The target was a nuclear transport factor 2 family protein from Mucilaginibacter.

Target sequence: MNSDYYQLVRDVNNAFETDDVDFLAAHVTDDVHWQVTGSEPINGKADFIKCCSDTPFKTESLKITVTNILVDGDKAAADGIIEAETLTGKAYRQSFCDIYQFENGMVRYLSTYLDTAYDHAMLGCSDTNETN

Starting nanobody (VHH), numbered sequentially along the chain: DVQLVESGGGLVHPGGSLRLSCAASGRSLSRYVMGWFRQAPGKDREFVAAISAGGRDTYYADSVQGRFTISRDNDKNSVYLQMNSLKPEDTAVYYCAAVFGVVTDFRAELFEYWGRGTQVTVSS

The predicted pose of the binder on its target:
């Protein structure tokens, strides 16, 4: 049971990485809910797939490295790093933590938390660079 | 083909107000951080304000904090800058910019898409 969702998390991330839209469509529920840090939530399979297909990254540049996977019943957490080249040729790198809720072997809820590197001097400040 | 087009610039007296608009086309930028930068003659482009993709978090340069307000309307693929209590040192070309993801470092080289700018002049 837990190993099955362990593998599903790996397969979902591989499907994101390789733009395997058919796999994603087969493994999210019709009423899937996807919340990403700082963005409006995405509701429903059609909008989920549209978001995945409307990638901000160059073809075949996306690399997802999954570091940890924890599974407990019908929930899972996974963290890792997303690396890519944007459509304008800039390097993109973002740490993530995903919280999954499954129903019948399919993703029903996905919460993606994106993180940035900080040092303590910048917490609560506007910035310390060229502009203020 | 992404395009950002700024409008609402002009000439205003010190203490006055202007509202800048930036309309995006070619791609929905609802998942992008949107921001405003400005460049005065002979100076480097500097950060002014930014807003998160969902509109929940806003960021301001110290020089404009409390006077400027950034907002966005994702349905119109647009971002706005309300500028109040304008000063002569606010005179610059103002640029709209966008970057994908979550960003808290607002260096200009991180931004992917740029408008052509709109002139704001604060003079008596």
């Amino acid at each position: 049971m837990n190993s099955d969702y362990y593998q599903l998390v790996r397969d979902v991330n591989n499907a994101f990485e390789t733009d395997d839209v058919d796999f994603l469509a087969a493994h999210v529920t019709d009423d899937v809910h996807w919340q990403v840090t700082g963005s409006e939530p995405i509701n429903g399979k059609a909008d989920f797939i549209k978001c995945c297909s409307d990638t901000p990254f160059k073809t075949e540049s996306l690399k997802i490295t999954v570091t940890n996977i924890l599974v407990d019943g019908d929930k899972a957490a996974a963290d890792g790093i997303i690396e890519a080249e944007t459509l304008t040729g800039k390097a993109y790198r973002q740490s993530f933590c995903d919280i999954y809720q499954f129903e019948n072997g399919m993703v029903r809820y996905l919460s993606t938390y994106l993180d940035t590197a900080y040092d303590h001097a910048m917490l609560g400040c506007s910035d310390t660079n060229e502009t203020n | 083909d992404v395009q950002l087009v700024e409008s609402g610039g002009g000439l205003v007296h010190p203490g006055g107000s202007l509202r800048l608009s930036c309309a995006a086309s070619g791609r929905s930028l609802s998942r992008y951080v949107m921001g405003w930068f400005r460049q005065a003659p002979g100076k480097d482009r500097e950060f002014v304000a930014a807003i998160s993709a969902g509109g929940r978090d806003t960021y301001y340069a110290d020089s404009v904090q409390g006077r400027f307000t950034i907002s966005r309307d994702n349905d119109k693929n647009s971002v706005y800058l309300q500028m109040n209590s304008l000063k002569p040192e606010d005179t610059a070309v103002y640029y709209c910019a966008a970057v994908f993801g979550v960003v808290t470092d607002f260096r200009a080289e991180l931004f992917e898409y740029w408008g052509r700018g709109t002139q704001v002049t604060v003079s008596s």

All structures and outcomes here came from computational prediction, and none was measured in an assay.

The first mutant changed R to T at position 31, in CDR1, where the arginine lay against target C51. For the binder carrying this edit, the predicted association was strongly disfavored relative to the starting design, which remained the baseline. The mutant could not be placed reliably on the target. Threonine is short and branched, and may have lacked the reach of arginine.

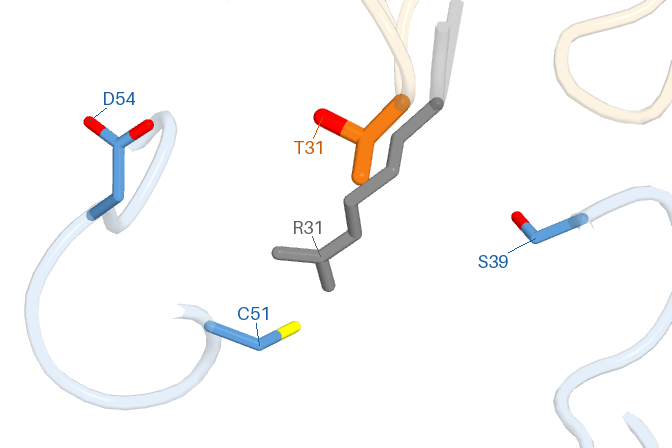
R to T at position 31, with the old side chain in gray, the new one in orange, and target S39, C51 and D54 in blue. Here and below, any dashes link polar atoms that lie close in one sampled model; the description keeps to bonds found in a majority of the models.

The second mutant changed E to H at position 112, in CDR3. The glutamate hydrogen-bonded to target T86 and T88 and rested against both, as well as K90. The edit was predicted to weaken binding greatly, and no dependable binding geometry emerged. A carboxylate suits two threonine hydroxyls next to a lysine, and a mostly neutral histidine ring probably could not fill that role.

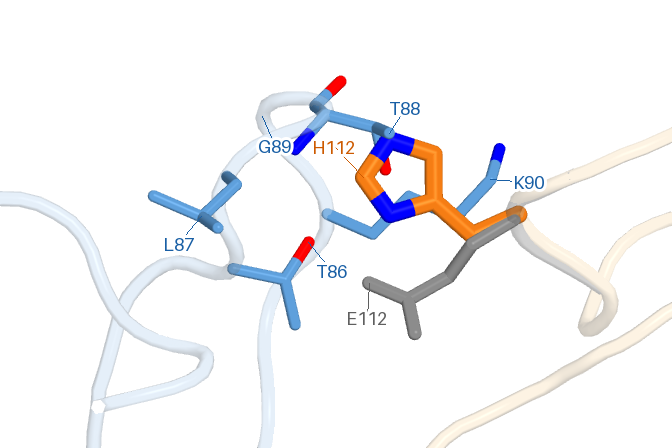
E to H at position 112, overlaid on the earlier design's pose, with target T86, T88 and K90.

The third mutant combined A to I at position 53 in CDR2 with V to A at position 102 and L to I at position 110 in CDR3. Binder A53 shared a backbone hydrogen bond with target G38 and touched S39. Binder V102 sat against target T37, L114 and T116, while binder L110 only grazed target K90. After these edits, the predicted affinity was far lower. The arrangement of the complex was uncertain. Crowding at 53 and lost packing at 102 were both plausible causes, but the edits could not be separated.

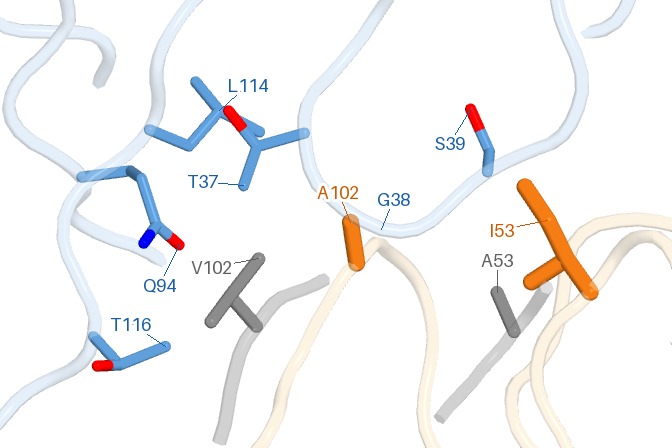
V to A at position 102 and A to I at position 53, with target T37, G38, S39, L114 and T116.

The fourth mutant carried three CDR3 edits: V to Y at position 102, L to W at position 110 and E to D at position 112. In the baseline, the valine touched target T37, L114 and T116, the leucine brushed K90, and the glutamate bonded to T86 and T88. In the model, these edits appeared to leave the binder better at binding the target, and all three entered the baseline.

The binder shifted on the target. Its Y102 lay against target T37 and L114, and used its backbone to hydrogen-bond with Q94 and the backbone of A117. Binder W110 reached target Y118 and H120, while binder D112 kept both threonine hydrogen bonds. The larger aromatic rings may have buried more surface while the shorter acid preserved the polar contacts, although no edit could be credited alone.

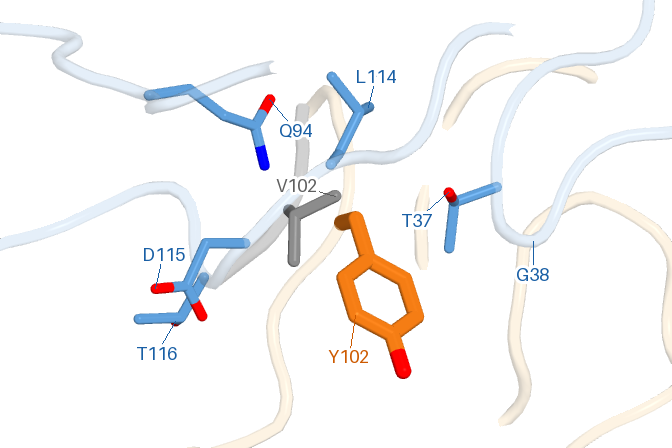
V to Y at position 102, with target T37, Q94, L114 and T116.

The fifth mutant changed Y to N at position 102, replacing the ring that lay against target T37 and L114. Introduced into the new baseline, this edit gave a computed affinity that was severely compromised. The asparagine kept the backbone hydrogen bond to target Q94, touched L114 and bonded to its backbone, but the contacts with T37 and A117 were gone. A new polar bond apparently did not make up for a broad aromatic surface.

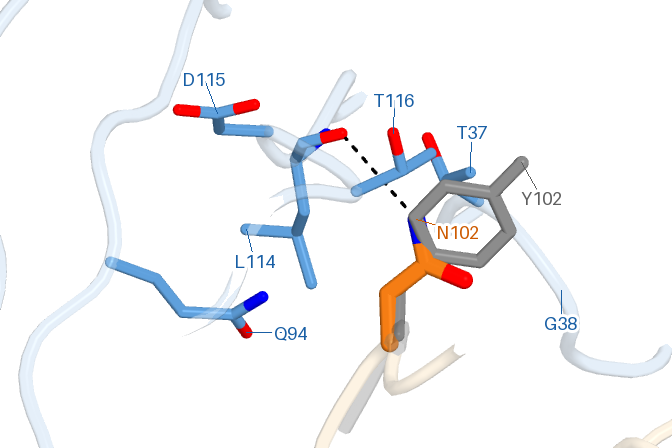
Y to N at position 102, with target T37, Q94 and L114.

The sixth mutant changed A to W at position 53, where the alanine touched target S39 and paired backbone to backbone with G38. With this edit, the modelled association was heavily disfavored relative to the baseline. No trustworthy complex was obtained. Backbone pairing needs two chains to approach closely, and a bulky indole may have held CDR2 away from the target loop.

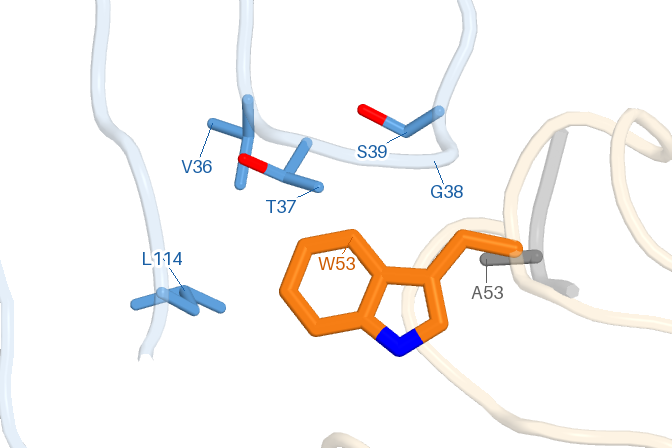
A to W at position 53, with target T37, G38 and S39.

The seventh mutant changed M to R at position 34, a CDR1 residue with no consistent target contact. The edit strengthened predicted binding and was carried into the baseline. The arginine made no consistent contact either, so the contacts did not explain the gain. This position usually points into the nanobody fold, and an indirect effect on the loops was possible.

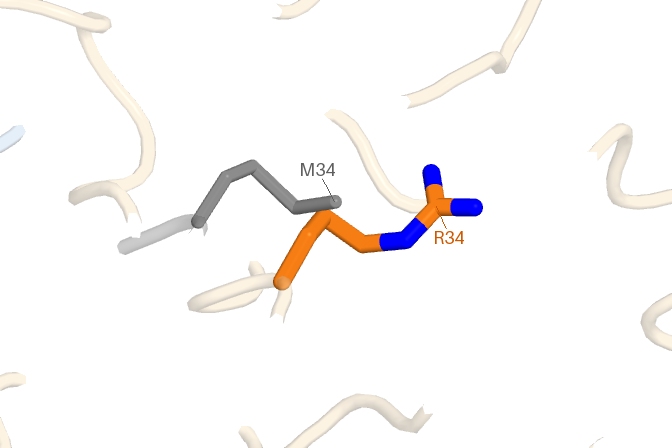
M to R at position 34, with no target residue close enough to be drawn.

The eighth mutant combined Y to F at position 102, T to N at position 104 and R to P at position 107, all in CDR3. The tyrosine touched target T37 and L114 and bonded through its backbone to Q94. The threonine's backbone bonded to target T116, and the arginine skimmed target N129 and N132. After these edits, the expected affinity was much lower, and the binder had no well-defined placement. Proline could have restricted the loop, or asparagine altered its shape, but the individual effects were unresolved here.

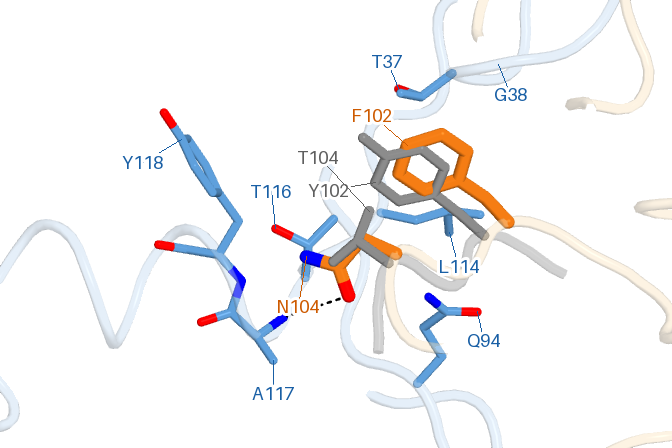
Y to F at position 102 and T to N at position 104, with target T37, Q94, L114, T116 and Y118.

The ninth mutant changed Y to S at position 102, where the ring met target T37 and L114. In the model, the edit appeared to leave the binder far worse at binding than the baseline. No reliable contacts could be read. Serine retains a hydroxyl but has no ring, and together with the asparagine result this suggested that small polar side chains underfilled the site.

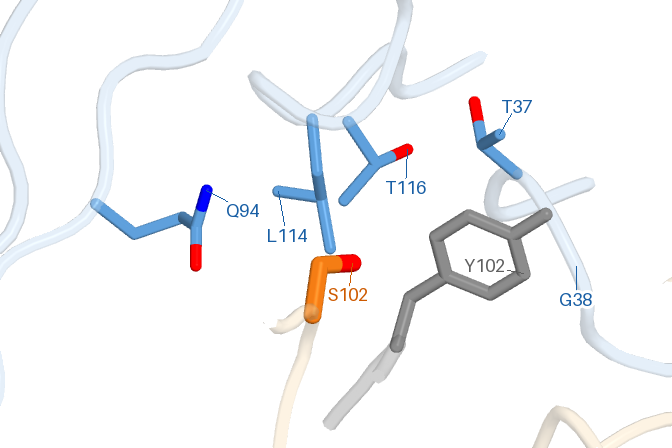
Y to S at position 102, with target T37, Q94 and L114.

The tenth mutant changed only Y to F at position 102, removing the hydroxyl from the ring beside target T37 and L114. Introduced alone, this edit gave a predicted affinity that was compromised, though less severely than with serine. Phenylalanine kept those contacts and the backbone bond to target Q94, and also touched D115 and T116 and paired with the A117 backbone. Elsewhere, binder A53 lost its contact with target S39. The ring seemed to supply much of what the site needed, while the hydroxyl may have helped indirectly to seat CDR2.

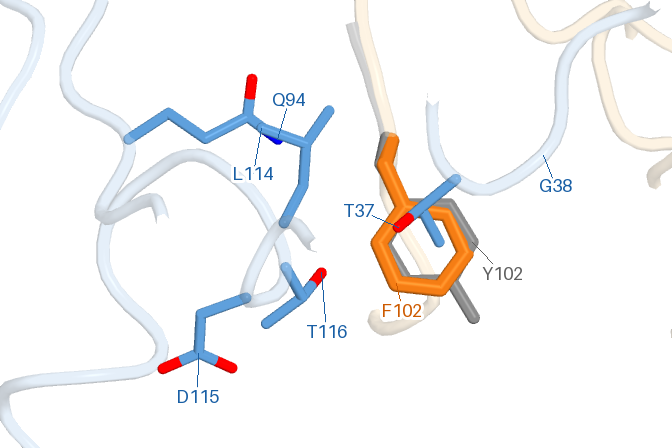
Y to F at position 102, with target T37, L114, D115 and T116.

The eleventh mutant changed Y to W at position 32, in CDR1, where the tyrosine made only glancing contact with target P56. For this binder, the computed association was strongly disfavored relative to the baseline, and no convincing complex formed. So light a contact did not explain the loss, though the larger ring might have disturbed neighboring binder loops.

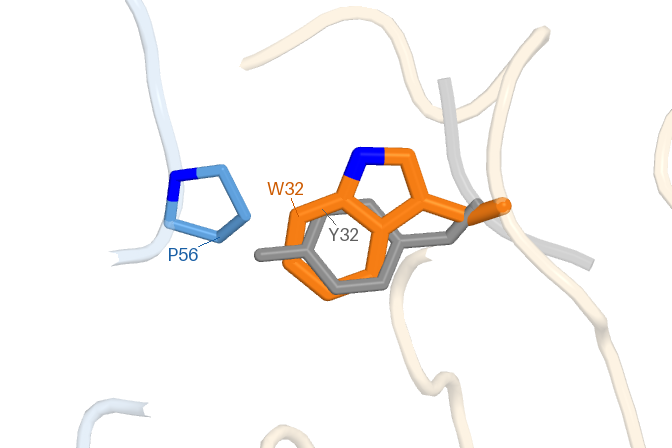
Y to W at position 32, with target P56.

The twelfth mutant changed S to D at position 52, in CDR2, where the serine rested on target G38. The edit was predicted to strengthen binding, and this mutant became the baseline. The aspartate still touched G38, while binder Y102 gained contacts with target G38, D115 and T116. No salt bridge appeared, so the benefit may have come from CDR2 and CDR3 settling more closely against the target.

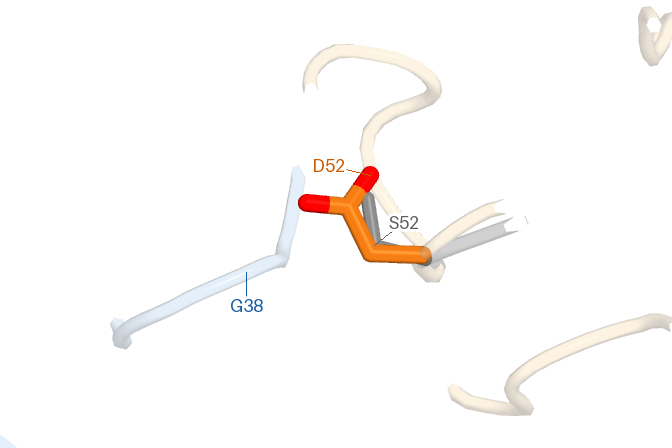
S to D at position 52, with target G38.

The thirteenth mutant combined D to T at position 52 and G to Y at position 54 in CDR2 with W to Y at position 110 in CDR3. The aspartate touched target G38, the glycine shared a backbone hydrogen bond with it, and the tryptophan lay against target Y118. After these edits, the modelled affinity was far lower. The binder's position could not be established. Replacing glycine may have strained or crowded the CDR2 turn, but either of the other edits could also have contributed.

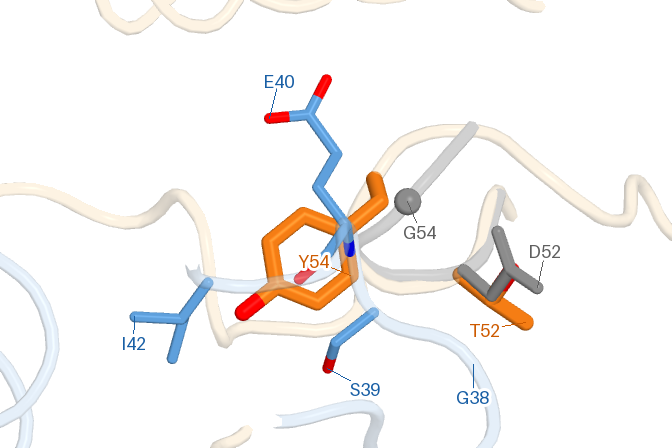
G to Y at position 54 and D to T at position 52, overlaid on the earlier design's pose, with target G38, S39, E40 and I42.

The fourteenth mutant changed R to L at position 31. In this baseline, the arginine both touched target C51 and hydrogen-bonded to its backbone. In the model, the edit appeared to leave the binder worse at binding the target. Leucine only brushed target S39 and C51, and its side chain cannot donate a hydrogen bond. As with threonine, the loss of a long side chain with a polar tip was a likely cause.

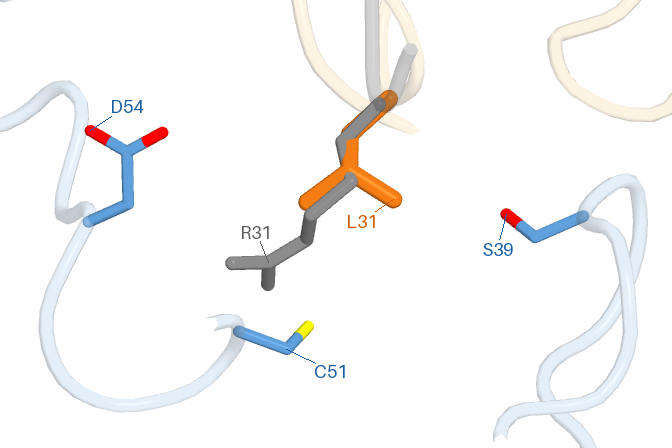
R to L at position 31, with target S39, C51 and D54.

The fifteenth mutant changed Y to G at position 32, removing the ring that grazed target P56. Introduced into the baseline, this edit gave a predicted affinity that was badly compromised. The binding geometry was left undetermined. Since tryptophan had also fared poorly, the tyrosine may have supported the binder's own loops in a way that depended on its size and shape.

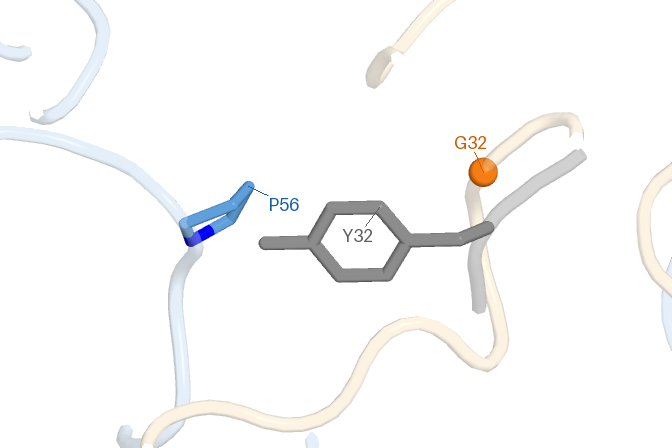
Y to G at position 32, with target P56.

The best design overall was the twelfth mutant, which had a confidently modelled interface and was predicted to bind far better than the start. It carried M to R at position 34, S to D at position 52, V to Y at position 102, L to W at position 110 and E to D at position 112.

Final sequence: DVQLVESGGGLVHPGGSLRLSCAASGRSLSRYVRGWFRQAPGKDREFVAAIDAGGRDTYYADSVQGRFTISRDNDKNSVYLQMNSLKPEDTAVYYCAAVFGYVTDFRAEWFDYWGRGTQVTVSS

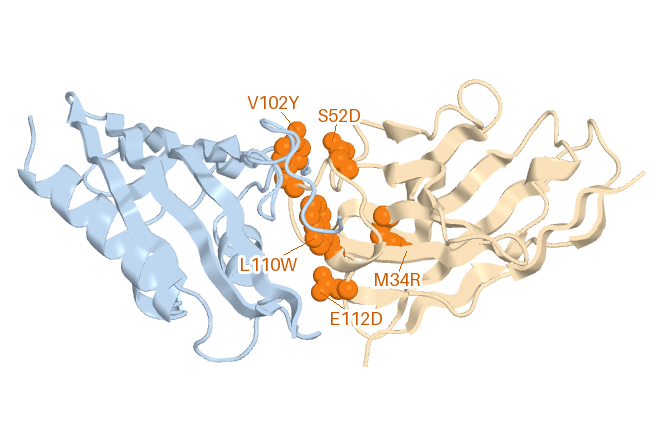
The whole final complex, with the target in pale blue, the binder in pale orange, and side chains that differ from the start as orange spheres.

In CDR3, the predictions favored an aromatic residue at binder position 102 against target T37 and L114, with tyrosine ahead of phenylalanine. They also favored an acid at 112 to hydrogen-bond with target T86 and T88. Binder W110 lay against target Y118, though it was never tested alone. In CDR2, the preferred design had aspartate at 52 and small residues at 53 and 54, whose backbones paired with target G38. In CDR1, the predictions favored arginine at 31 to reach target C51, along with Y32 and R34, which probably acted indirectly.

Other contacts in the best design were not tested individually. Binder R27 formed a salt bridge with target D54, and binder F100 sat against target P56, F57 and Y92. Binder V103, T104 and Y113 met target Y118, T116 and T88, respectively. The predictions argued against small polar residues at binder position 102, histidine at 112, bulk at 53, threonine or leucine at 31, and tryptophan or glycine at 32.